Student: The target is a UspA domain-containing protein from Halobacteria: MGTIFVAYGGPGNKNAVLEFAVEQAAASEHDLLVYHVLEDEQESSQEIREEVERVVESVDPSVTYEVQFNTRSEVSDRTNISKQKRLTSAIQESDRDYEYVVMGCVERPTIEGIVHASMTEAVLEMHSTPVMLVPV

The starting design is this minibinder: MIEIEEPIPAIAPNGDELEIRARLRIDDGRAFAHLTVVTPRSVRGYRIDLGPEEELDDERLDRLRRIFRDAARAQIARFKREAAAQ

Folding the sequences together gives this model.
Amino acid sequence: MGTIFVAYGGPGNKNAVLEFAVEQAAASEHDLLVYHVLEDEQESSQEIREEVERVVESVDPSVTYEVQFNTRSEVSDRTNISKQKRLTSAIQESDRDYEYVVMGCVERPTIEGIVHASMTEAVLEMHSTPVMLVPV
Amino acid sequence: MIEIEEPIPAIAPNGDELEIRARLRIDDGRAFAHLTVVTPRSVRGYRIDLGPEEELDDERLDRLRRIFRDAARAQIARFKREAAAQ
């Protein structure tokens, strides 16, 4: 029994990523930590919790999960760099050892750094935990 | 690309076939596993980043094999559910 860390959010269909993670957790008898960076002051943590609950119930209600968010003291710094730091800190500074990270990726025909670079590259540069990338 | 284990087949009750394989690739100094799920109606791909090539060892490969086997179980269960919903 271990924990899968789900980076829940970003461009594309975050619910497809969560559905994949719930299926993985059920198959491996792991639980989930679902982490969401609140994008502005108007975004409701309760609405996000309810959305996560709906997805888990629709896929496999037996999967145990927890939803966590960045702290409110971090909201005033809305740069992509600060969002990256919140995500990597949530993984690295946790008391838990995660089995792996699940996050979405959008493949675009660009100079690779732009599409991957923000959140995905920061997590990959940690080198501490395998990262499963789900195309969205 | 190098297969990390034999591909895993499955058959749904309606006779539809699924195959899952995982192949290791080094790209730009990093090791990735590409998981491919092939059904009669779709091909789905997922990647697992394993970090820098020089940090790839037997422990990391064993972890990959466990993730692959668990992913295969999940995809087979999904495949059977999708076939039953038809």
């Amino acid at each position: 029994m271990g924990t899968i860390f789900v980076a829940y959010g970003g461009p594309g269909n975050k619910n497809a990523v969560l559905e994949f993670a719930v299926e993985q957790a059920a198959a491996s008898e792991h639980d989930l930590l679902v982490y969401h960076v609140l994008e502005d002051e108007q975004e409701s943590s309760q609405e996000i919790r309810e959305e996560v609950e709906r997805v888990v119930e629709s896929v496999d209600p037996s999967v145990t999960y927890e939803v966590q968010f960045n702290t409110r003291s971090e909201v005033s710094d809305r740069t992509n760099i600060s969002k990256q730091k919140r995500l990597t800190s949530a993984i690295q500074e946790s008391d838990r050892d995660y089995e792996y990270v699940v996050m979405g990726c959008v493949e675009r025909p660009t100079i690779e750094g732009i599409v991957h670079a923000s959140m995905t590259e920061a997590v990959l540069e940690m080198h501490s935990t395998p990262v499963m990338l789900v195309p969205v | 690309m190098i297969e990390i284990e034999e591909p895993i087949p499955a058959i749904a009750p309606n006779g539809d076939e699924l195959e899952i394989r995982a192949r290791l690739r080094i790209d730009d100094g990093r090791a990735f596993a590409h998981l491919t799920v092939v059904t009669p109606r779709s091909v789905r791909g997922y990647r697992i980043d394993l970090g820098p090539e020089e940090e790839l060892d037997d422990e990391r490969l064993d972890r990959l094999r466990r993730i692959f086997r668990d992913a295969a179980r999940a995809q087979i269960a999904r495949f059977k559910r999708e076939a039953a919903a038809q």

Tutor: The structures and binding changes here come from a computer model's assessment of predicted interfaces, not from measurements.

Student: The first candidate is R60Y. The binder's Arg60, on its helix, only grazes the target's His127. What happens?

Tutor: It is predicted to be very harmful, leaving no reliable binding pose. So faint a contact doesn't explain that, though the rigid ring may fit poorly here.

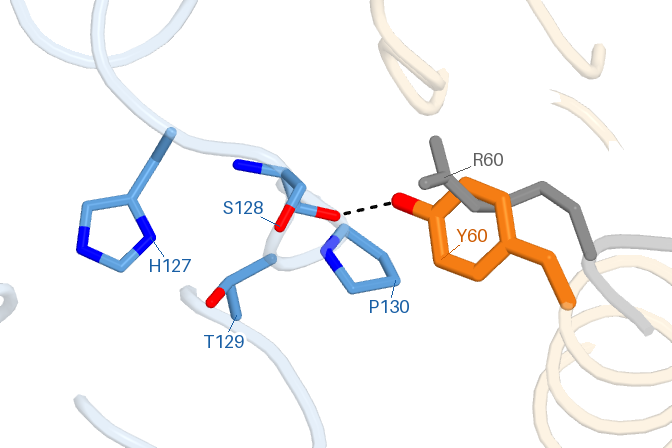
R60Y near the target's His127 and Pro130, with the old side chain gray, the new one orange and target residues blue. Dashes in these pictures mark polar contacts in a single prediction; the text follows the consensus of the predictions, so the two can differ.

Student: What about G45L, I67L and A71N? The binder's Ile67 rests against the target's Tyr100 and Pro130, while Gly45 just brushes Pro135 and Ala71 brushes Gln24.

Tutor: This set is also predicted to be very harmful. The model cannot place the binder with confidence, and no single mutation can be blamed.

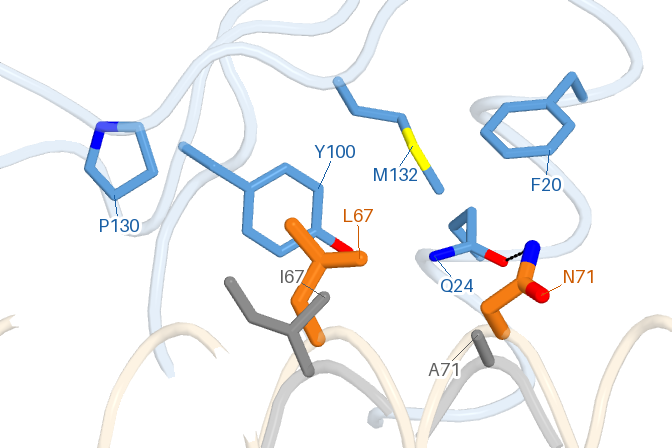
I67L and A71N with the target's Phe20, Gln24, Tyr100, Pro130 and Met132.

Student: Next come G45K, Y46E and D70V. Besides Gly45, they replace Tyr46, a strand residue lying against the target's Phe20, Val134 and Pro135, and Asp70, which meets its Ser28.

Tutor: They are predicted to be severely harmful, with no dependable pose. Putting a charge on that hydrophobic patch is a plausible cause, but Y46E isn't tested alone.

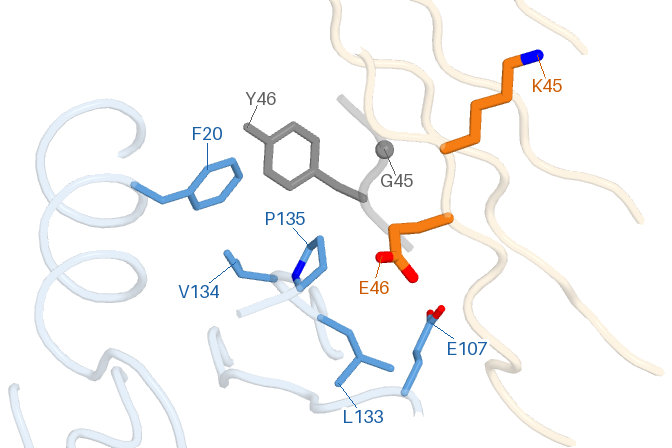
Y46E and G45K, overlaid on the earlier pose, near the target's Phe20, Val134 and Pro135.

Student: And R78H? The binder's Arg78 lies against the target's Glu23 in a salt bridge.

Tutor: That is predicted to be harmful. Histidine still touches Glu23 and hydrogen-bonds to it, but being shorter and mostly neutral, it probably cannot replace the charge pairing.

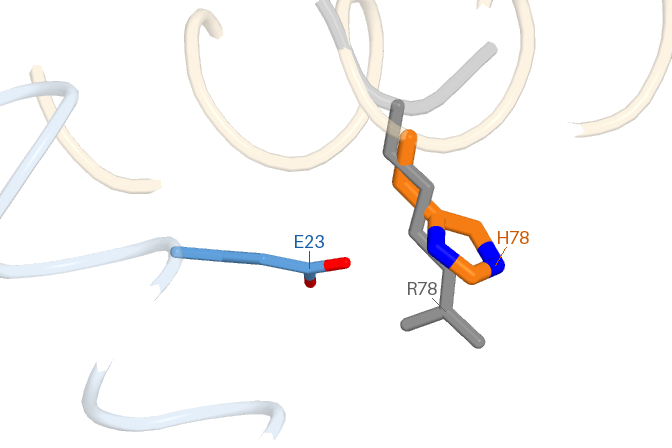
R78H beside the target's Glu23.

Student: How does G45M fare, at the strand glycine that skims the target's Pro135?

Tutor: It is predicted to be helpful and becomes the best design so far. Methionine hardly reaches Pro135 either, so the contacts don't explain the gain. Replacing a flexible glycine may steady the strand.

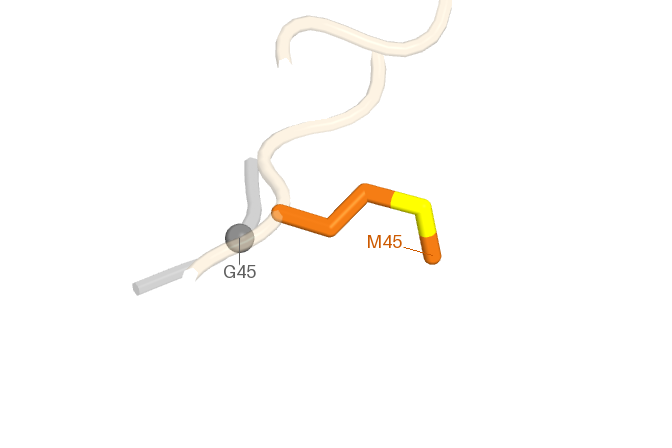
G45M, with no target residue close enough to be drawn.

Student: With Met45 kept, what does D70L do to the helix position resting on the target's Ser28?

Tutor: The mutation is predicted to be harmful. Leucine keeps that contact, and the binder's Arg63 gains a hydrogen bond to the backbone of the target's Tyr98. Perhaps this site prefers an acidic side chain.

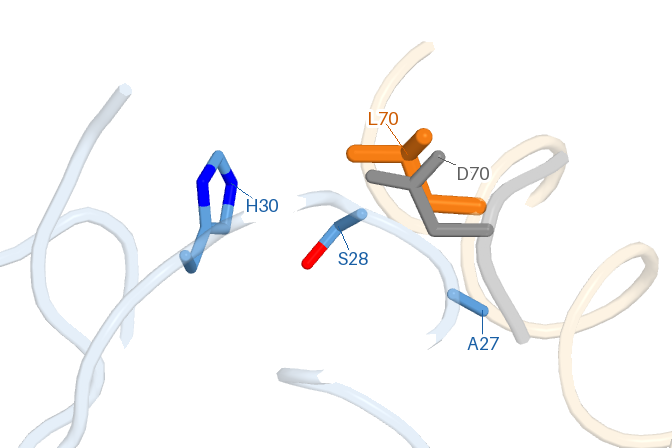
D70L near the target's Ala27, Ser28 and His30.

Student: Now A71G, R73E and R81M. Ala71 is at the fringe of the target's Gln24, Arg73 hydrogen-bonds to the backbone of its Ala27, and Arg81 forms a salt bridge with its Glu23.

Tutor: Together they are predicted to be very harmful, and no trustworthy pose emerges. Removing those arginines may cost polar anchors, and glycine may loosen the helix, but the effects can't be separated.

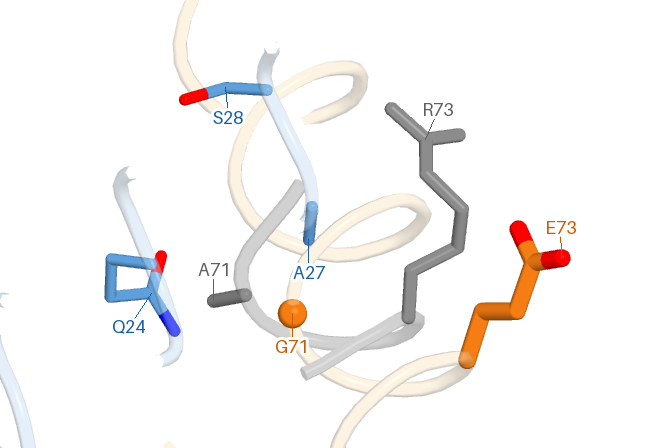
R73E and A71G with the target's Gln24, Ala27 and Ser28.

Student: What if Asp70, against the target's Ser28, changes by D70T?

Tutor: That is predicted to be harmful. Threonine touches both Ala27 and Ser28, and the bond from the binder's Arg63 to the target's Tyr98 reappears. As with leucine, losing the acid may outweigh the added contacts.

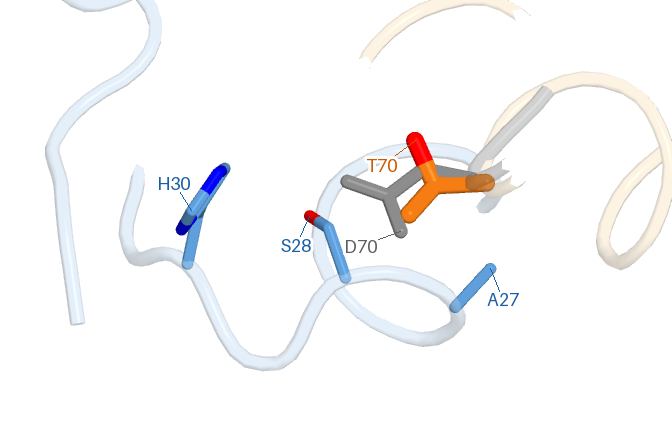
D70T beside the target's Ala27, Ser28 and His30.

Student: Consider R30Q, A74M and Q75L. The binder's Arg30 hydrogen-bonds to the target's His127 and Leu124 backbone, Ala74 sits against Glu23 and Gln24, and Gln75 grazes Phe20.

Tutor: The combination is predicted to be harmful. Gln30 merely brushes His127, Met74 meets Phe20 and Glu23, and Leu75 still only grazes Phe20. The binder's Arg44 gains a salt bridge to the target's Glu107, yet the lost hydrogen bonds or added bulk at 74 may matter more.

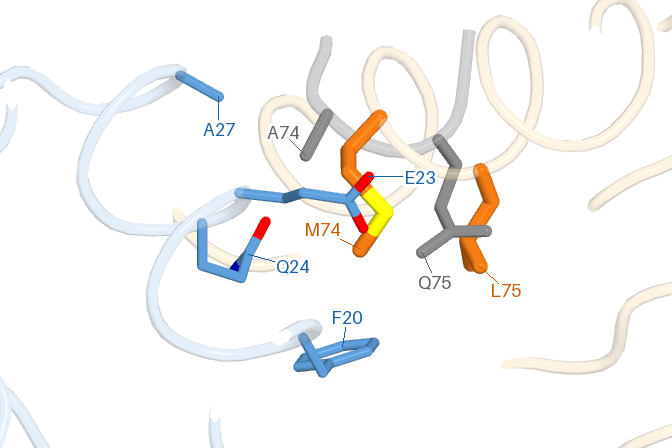
A74M and Q75L near the target's Phe20, Glu23, Gln24 and Ala27.

Student: And D49S, P52F and A71N? Asp49 touches the target's Leu124 and pairs backbones with its Val131. Pro52, in a loop, leans on His127, and Ala71 skims Gln24.

Tutor: These are predicted to be strongly harmful, leaving the binder's placement uncertain. A71N has now appeared in two such candidates, which makes it suspect without isolating it.

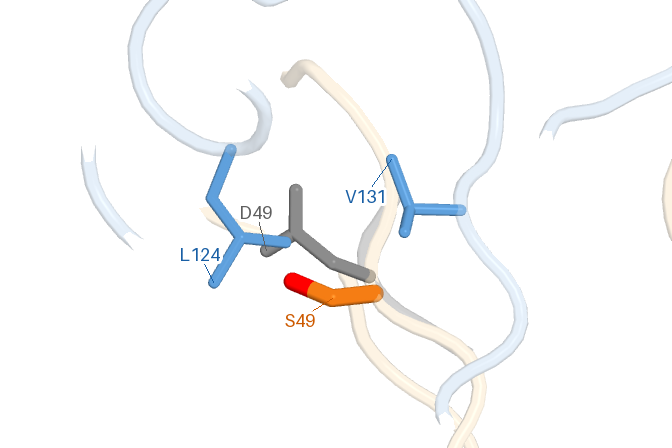
D49S with the target's Leu124 and Val131.

Student: How about D49L alone, at that strand position beside the target's Leu124 and Val131?

Tutor: It is predicted to be helpful, giving a new best design so far. Leucine keeps the backbone bond and nestles against the target's Thr120, Leu124, Val131 and Leu133. This largely hydrophobic surface likely suits it better than a charged aspartate. Nearby, the binder's Arg30 trades its hydrogen bonds for contact with Leu124, and its Glu55 bonds to the target's His127.

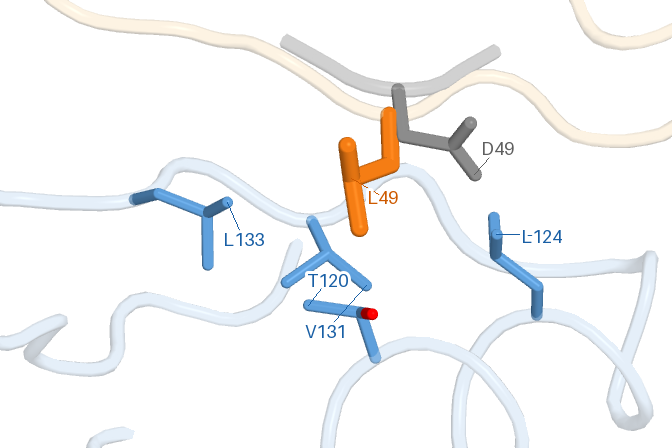
D49L among the target's Thr120, Leu124, Val131 and Leu133.

Student: Keeping Leu49, what about I48Y? The binder's Ile48 lies against the target's Met132.

Tutor: This one is predicted to be very harmful. Tyrosine reaches the target's Tyr100 as well as Met132, but the binder's Arg60 loses a bond to the His127 backbone and its Ile67 leaves Pro130. The larger ring may push the helix out of position.

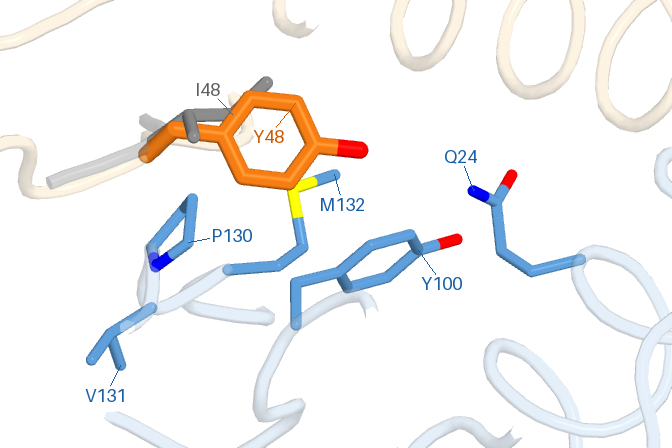
I48Y near the target's Tyr100, Pro130 and Met132.

Student: Next are R66I, D70E and A71F, all on the helix. Arg66 has no lasting partner, Asp70 meets the target's Ser28, and Ala71 brushes its Gln24.

Tutor: The trio is predicted to be helpful and is carried forward as the best design so far. Glu70 keeps Ser28 and extends to hydrogen-bond with the target's His30, while Phe71 lies against its Phe20 and Met132. Ile66 makes no regular contact, and the binder's Leu49 slips off Thr120 and Leu133. A longer acid and a ring on a hydrophobic patch are both plausible gains, but neither is isolated.

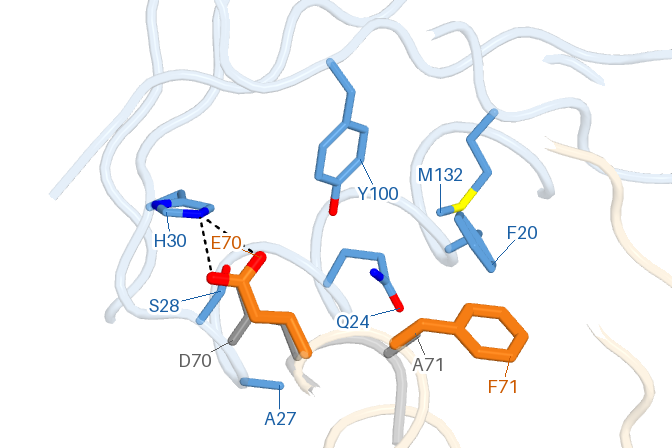
D70E and A71F with the target's Phe20, Ser28, His30 and Met132.

Student: What of R47E, A74R and R78D? Arg47 now pairs backbones with the target's Leu133, rests on it, and forms a salt bridge with Glu107. Ala74 touches Gln24, and Arg78 bridges to Glu23.

Tutor: They are predicted to be highly harmful. Glu47 keeps the backbone bond but loses its salt bridge, touching the target's Pro109 and Ile114 instead. Arg74 bridges to Glu23, but Asp78 puts a negative charge beside that same glutamate. Repulsion may contribute, and the binder's Phe71 also loses the target's Met132.

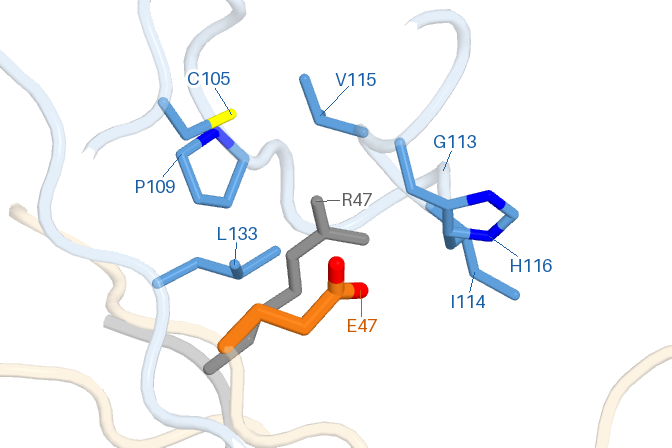
R47E near the target's Pro109, Ile114 and Leu133.

Student: Now L49F, L50V and R60E. Leu49 contacts the target's Leu124 and Val131, Leu50 skims His127 and Pro130, and Arg60 bonds to the His127 backbone.

Tutor: This set is predicted to be harmless, with no real gain, so the best design so far stands. Phe49 keeps leucine's contacts and adds His127, while Val50 and Glu60 have no consistent partners. Position 49 seems to accept a ring, and the earlier R60Y result may owe more to tyrosine than to losing arginine.

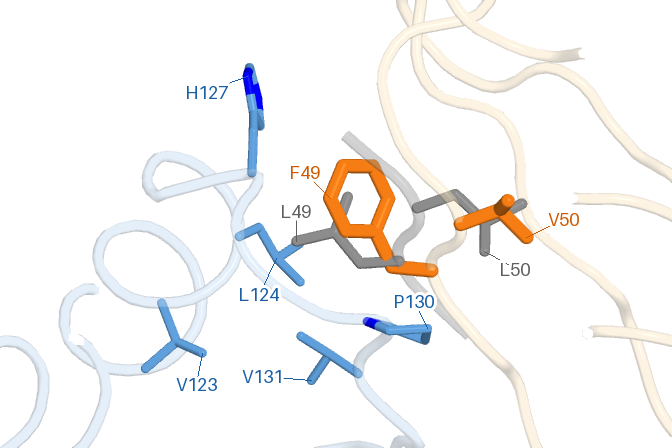
L49F and L50V with the target's Leu124, His127, Pro130 and Val131.

Student: And R47M alone, replacing the arginine that engages the target's Glu107 and Leu133?

Tutor: It is predicted to be harmless, though not enough of a gain to keep. Methionine retains the backbone bond to Leu133 and finds the target's Ile111 and Ile114. Hydrophobic contact may make up for the lost salt bridge.

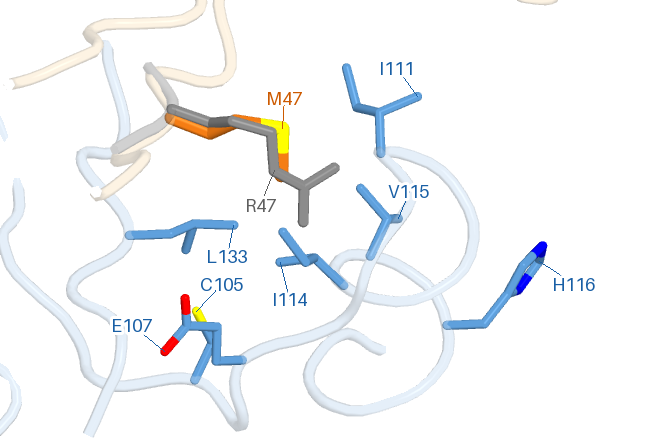
R47M near the target's Glu107, Ile111, Ile114 and Leu133.

Student: What about Y46M, I67Y and R73Y? Tyr46 covers the target's Phe20, Val134 and Pro135, Ile67 meets Tyr100 and Pro130, and Arg73 touches Ala27 and bonds to its backbone.

Tutor: The model predicts them to be very harmful. Met46 and Tyr67 both reach the target's Met132, but Val134, Pro135 and Pro130 drop out of their contacts. Tyr73 only brushes Ala27. The losses probably add up, in unknown shares.

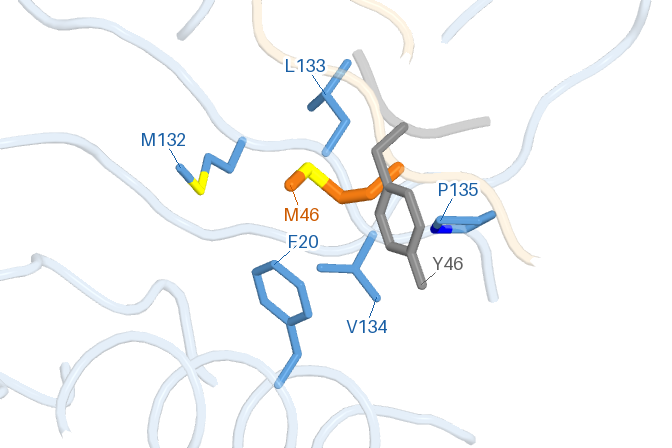
Y46M with the target's Phe20, Met132, Val134 and Pro135.

Student: Then R30F, L49M and R63H? Arg30 rests on the target's Leu124 and bridges to Glu125, and Leu49 meets Leu124 and Val131. Arg63 touches Pro130 and bonds to the backbones of Tyr98, Glu99 and Ser128.

Tutor: These are predicted to be harmless, about level with the best design so far, which stays. Phe30 keeps Leu124, and Met49 spreads over the target's Met119, Val123, Val131 and Leu133. His63 bonds to Glu99 and still touches Pro130. The new contacts may offset the lost polar ones.

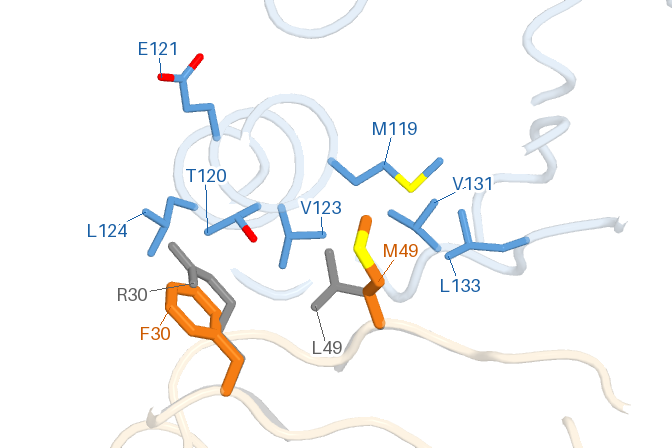
L49M and R30F near the target's Met119, Val123, Leu124, Val131 and Leu133.

Student: How do L49P, E55S and A74L fare? Leu49 pairs backbones with the target's Val131 and touches Leu124, Glu55 hydrogen-bonds to His127, and Ala74 meets Gln24.

Tutor: They are predicted to be very harmful. Pro49 still touches the hydrophobic patch but has no backbone NH, and the bond to Val131 disappears. Ser55 loses His127, while Leu74 spreads onto the target's Phe20 and Glu23. Broken strand pairing is a likely contributor, though not an isolated one.

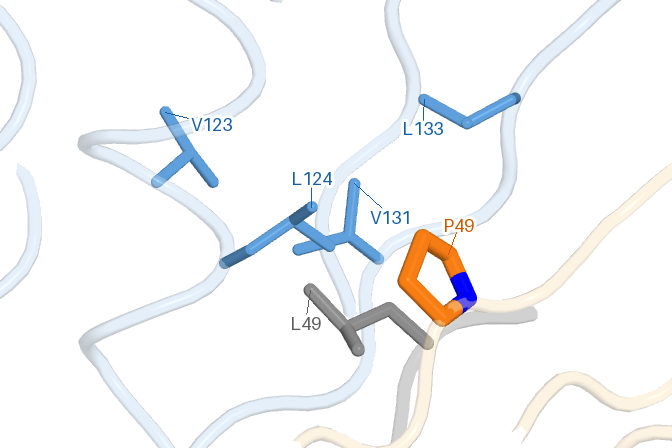
L49P with the target's Val123, Leu124, Val131 and Leu133.

Student: Which design is best overall?

Tutor: The one carrying G45M, D49L, R66I, D70E and A71F. It is predicted to bind far better than the start, with a confidently modelled interface: MIEIEEPIPAIAPNGDELEIRARLRIDDGRAFAHLTVVTPRSVRMYRILLGPEEELDDERLDRLRIIFREFARAQIARFKREAAAQ

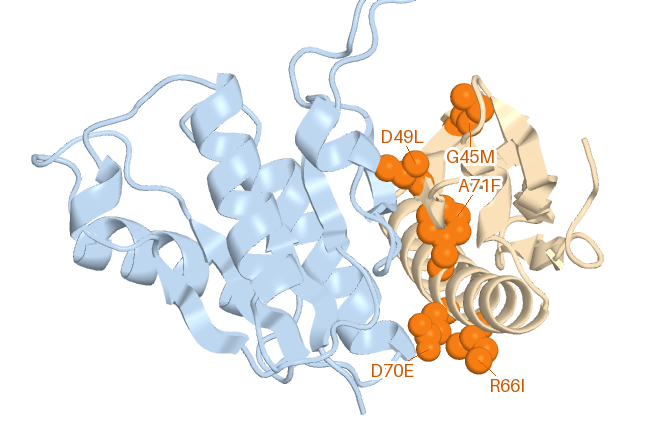
The final complex, with the target pale blue, the binder pale orange and the changed side chains as orange spheres.

Student: So what does this target want from a binder?

Tutor: The predictions favor a strand whose backbone at 47 and 49 pairs with the target's Leu133 and Val131. Binder position 49 suits a hydrophobic side chain: leucine helps, and phenylalanine and methionine appear tolerated. Position 47 accepts arginine or methionine, and methionine beats glycine at 45. The favored design keeps Tyr46 on the target's Phe20, Val134 and Pro135, and Ile48 on its Met132.

On the helix, the predictions favor Ile67 against the target's Tyr100 and Pro130 and, judged as a group with Ile66, Glu70 reaching His30 and Phe71 against Phe20 and Met132. Arginine at 78 suits the target's Glu23, and the best design also keeps Arg81 there and Arg73 on Ala27.

They disfavor tyrosine at 48 or 60, leucine or threonine at 70, and histidine at 78. On weaker evidence from combined mutations, they also argue against proline at 49, a bulky residue at 74 and an acid facing the target's Glu23.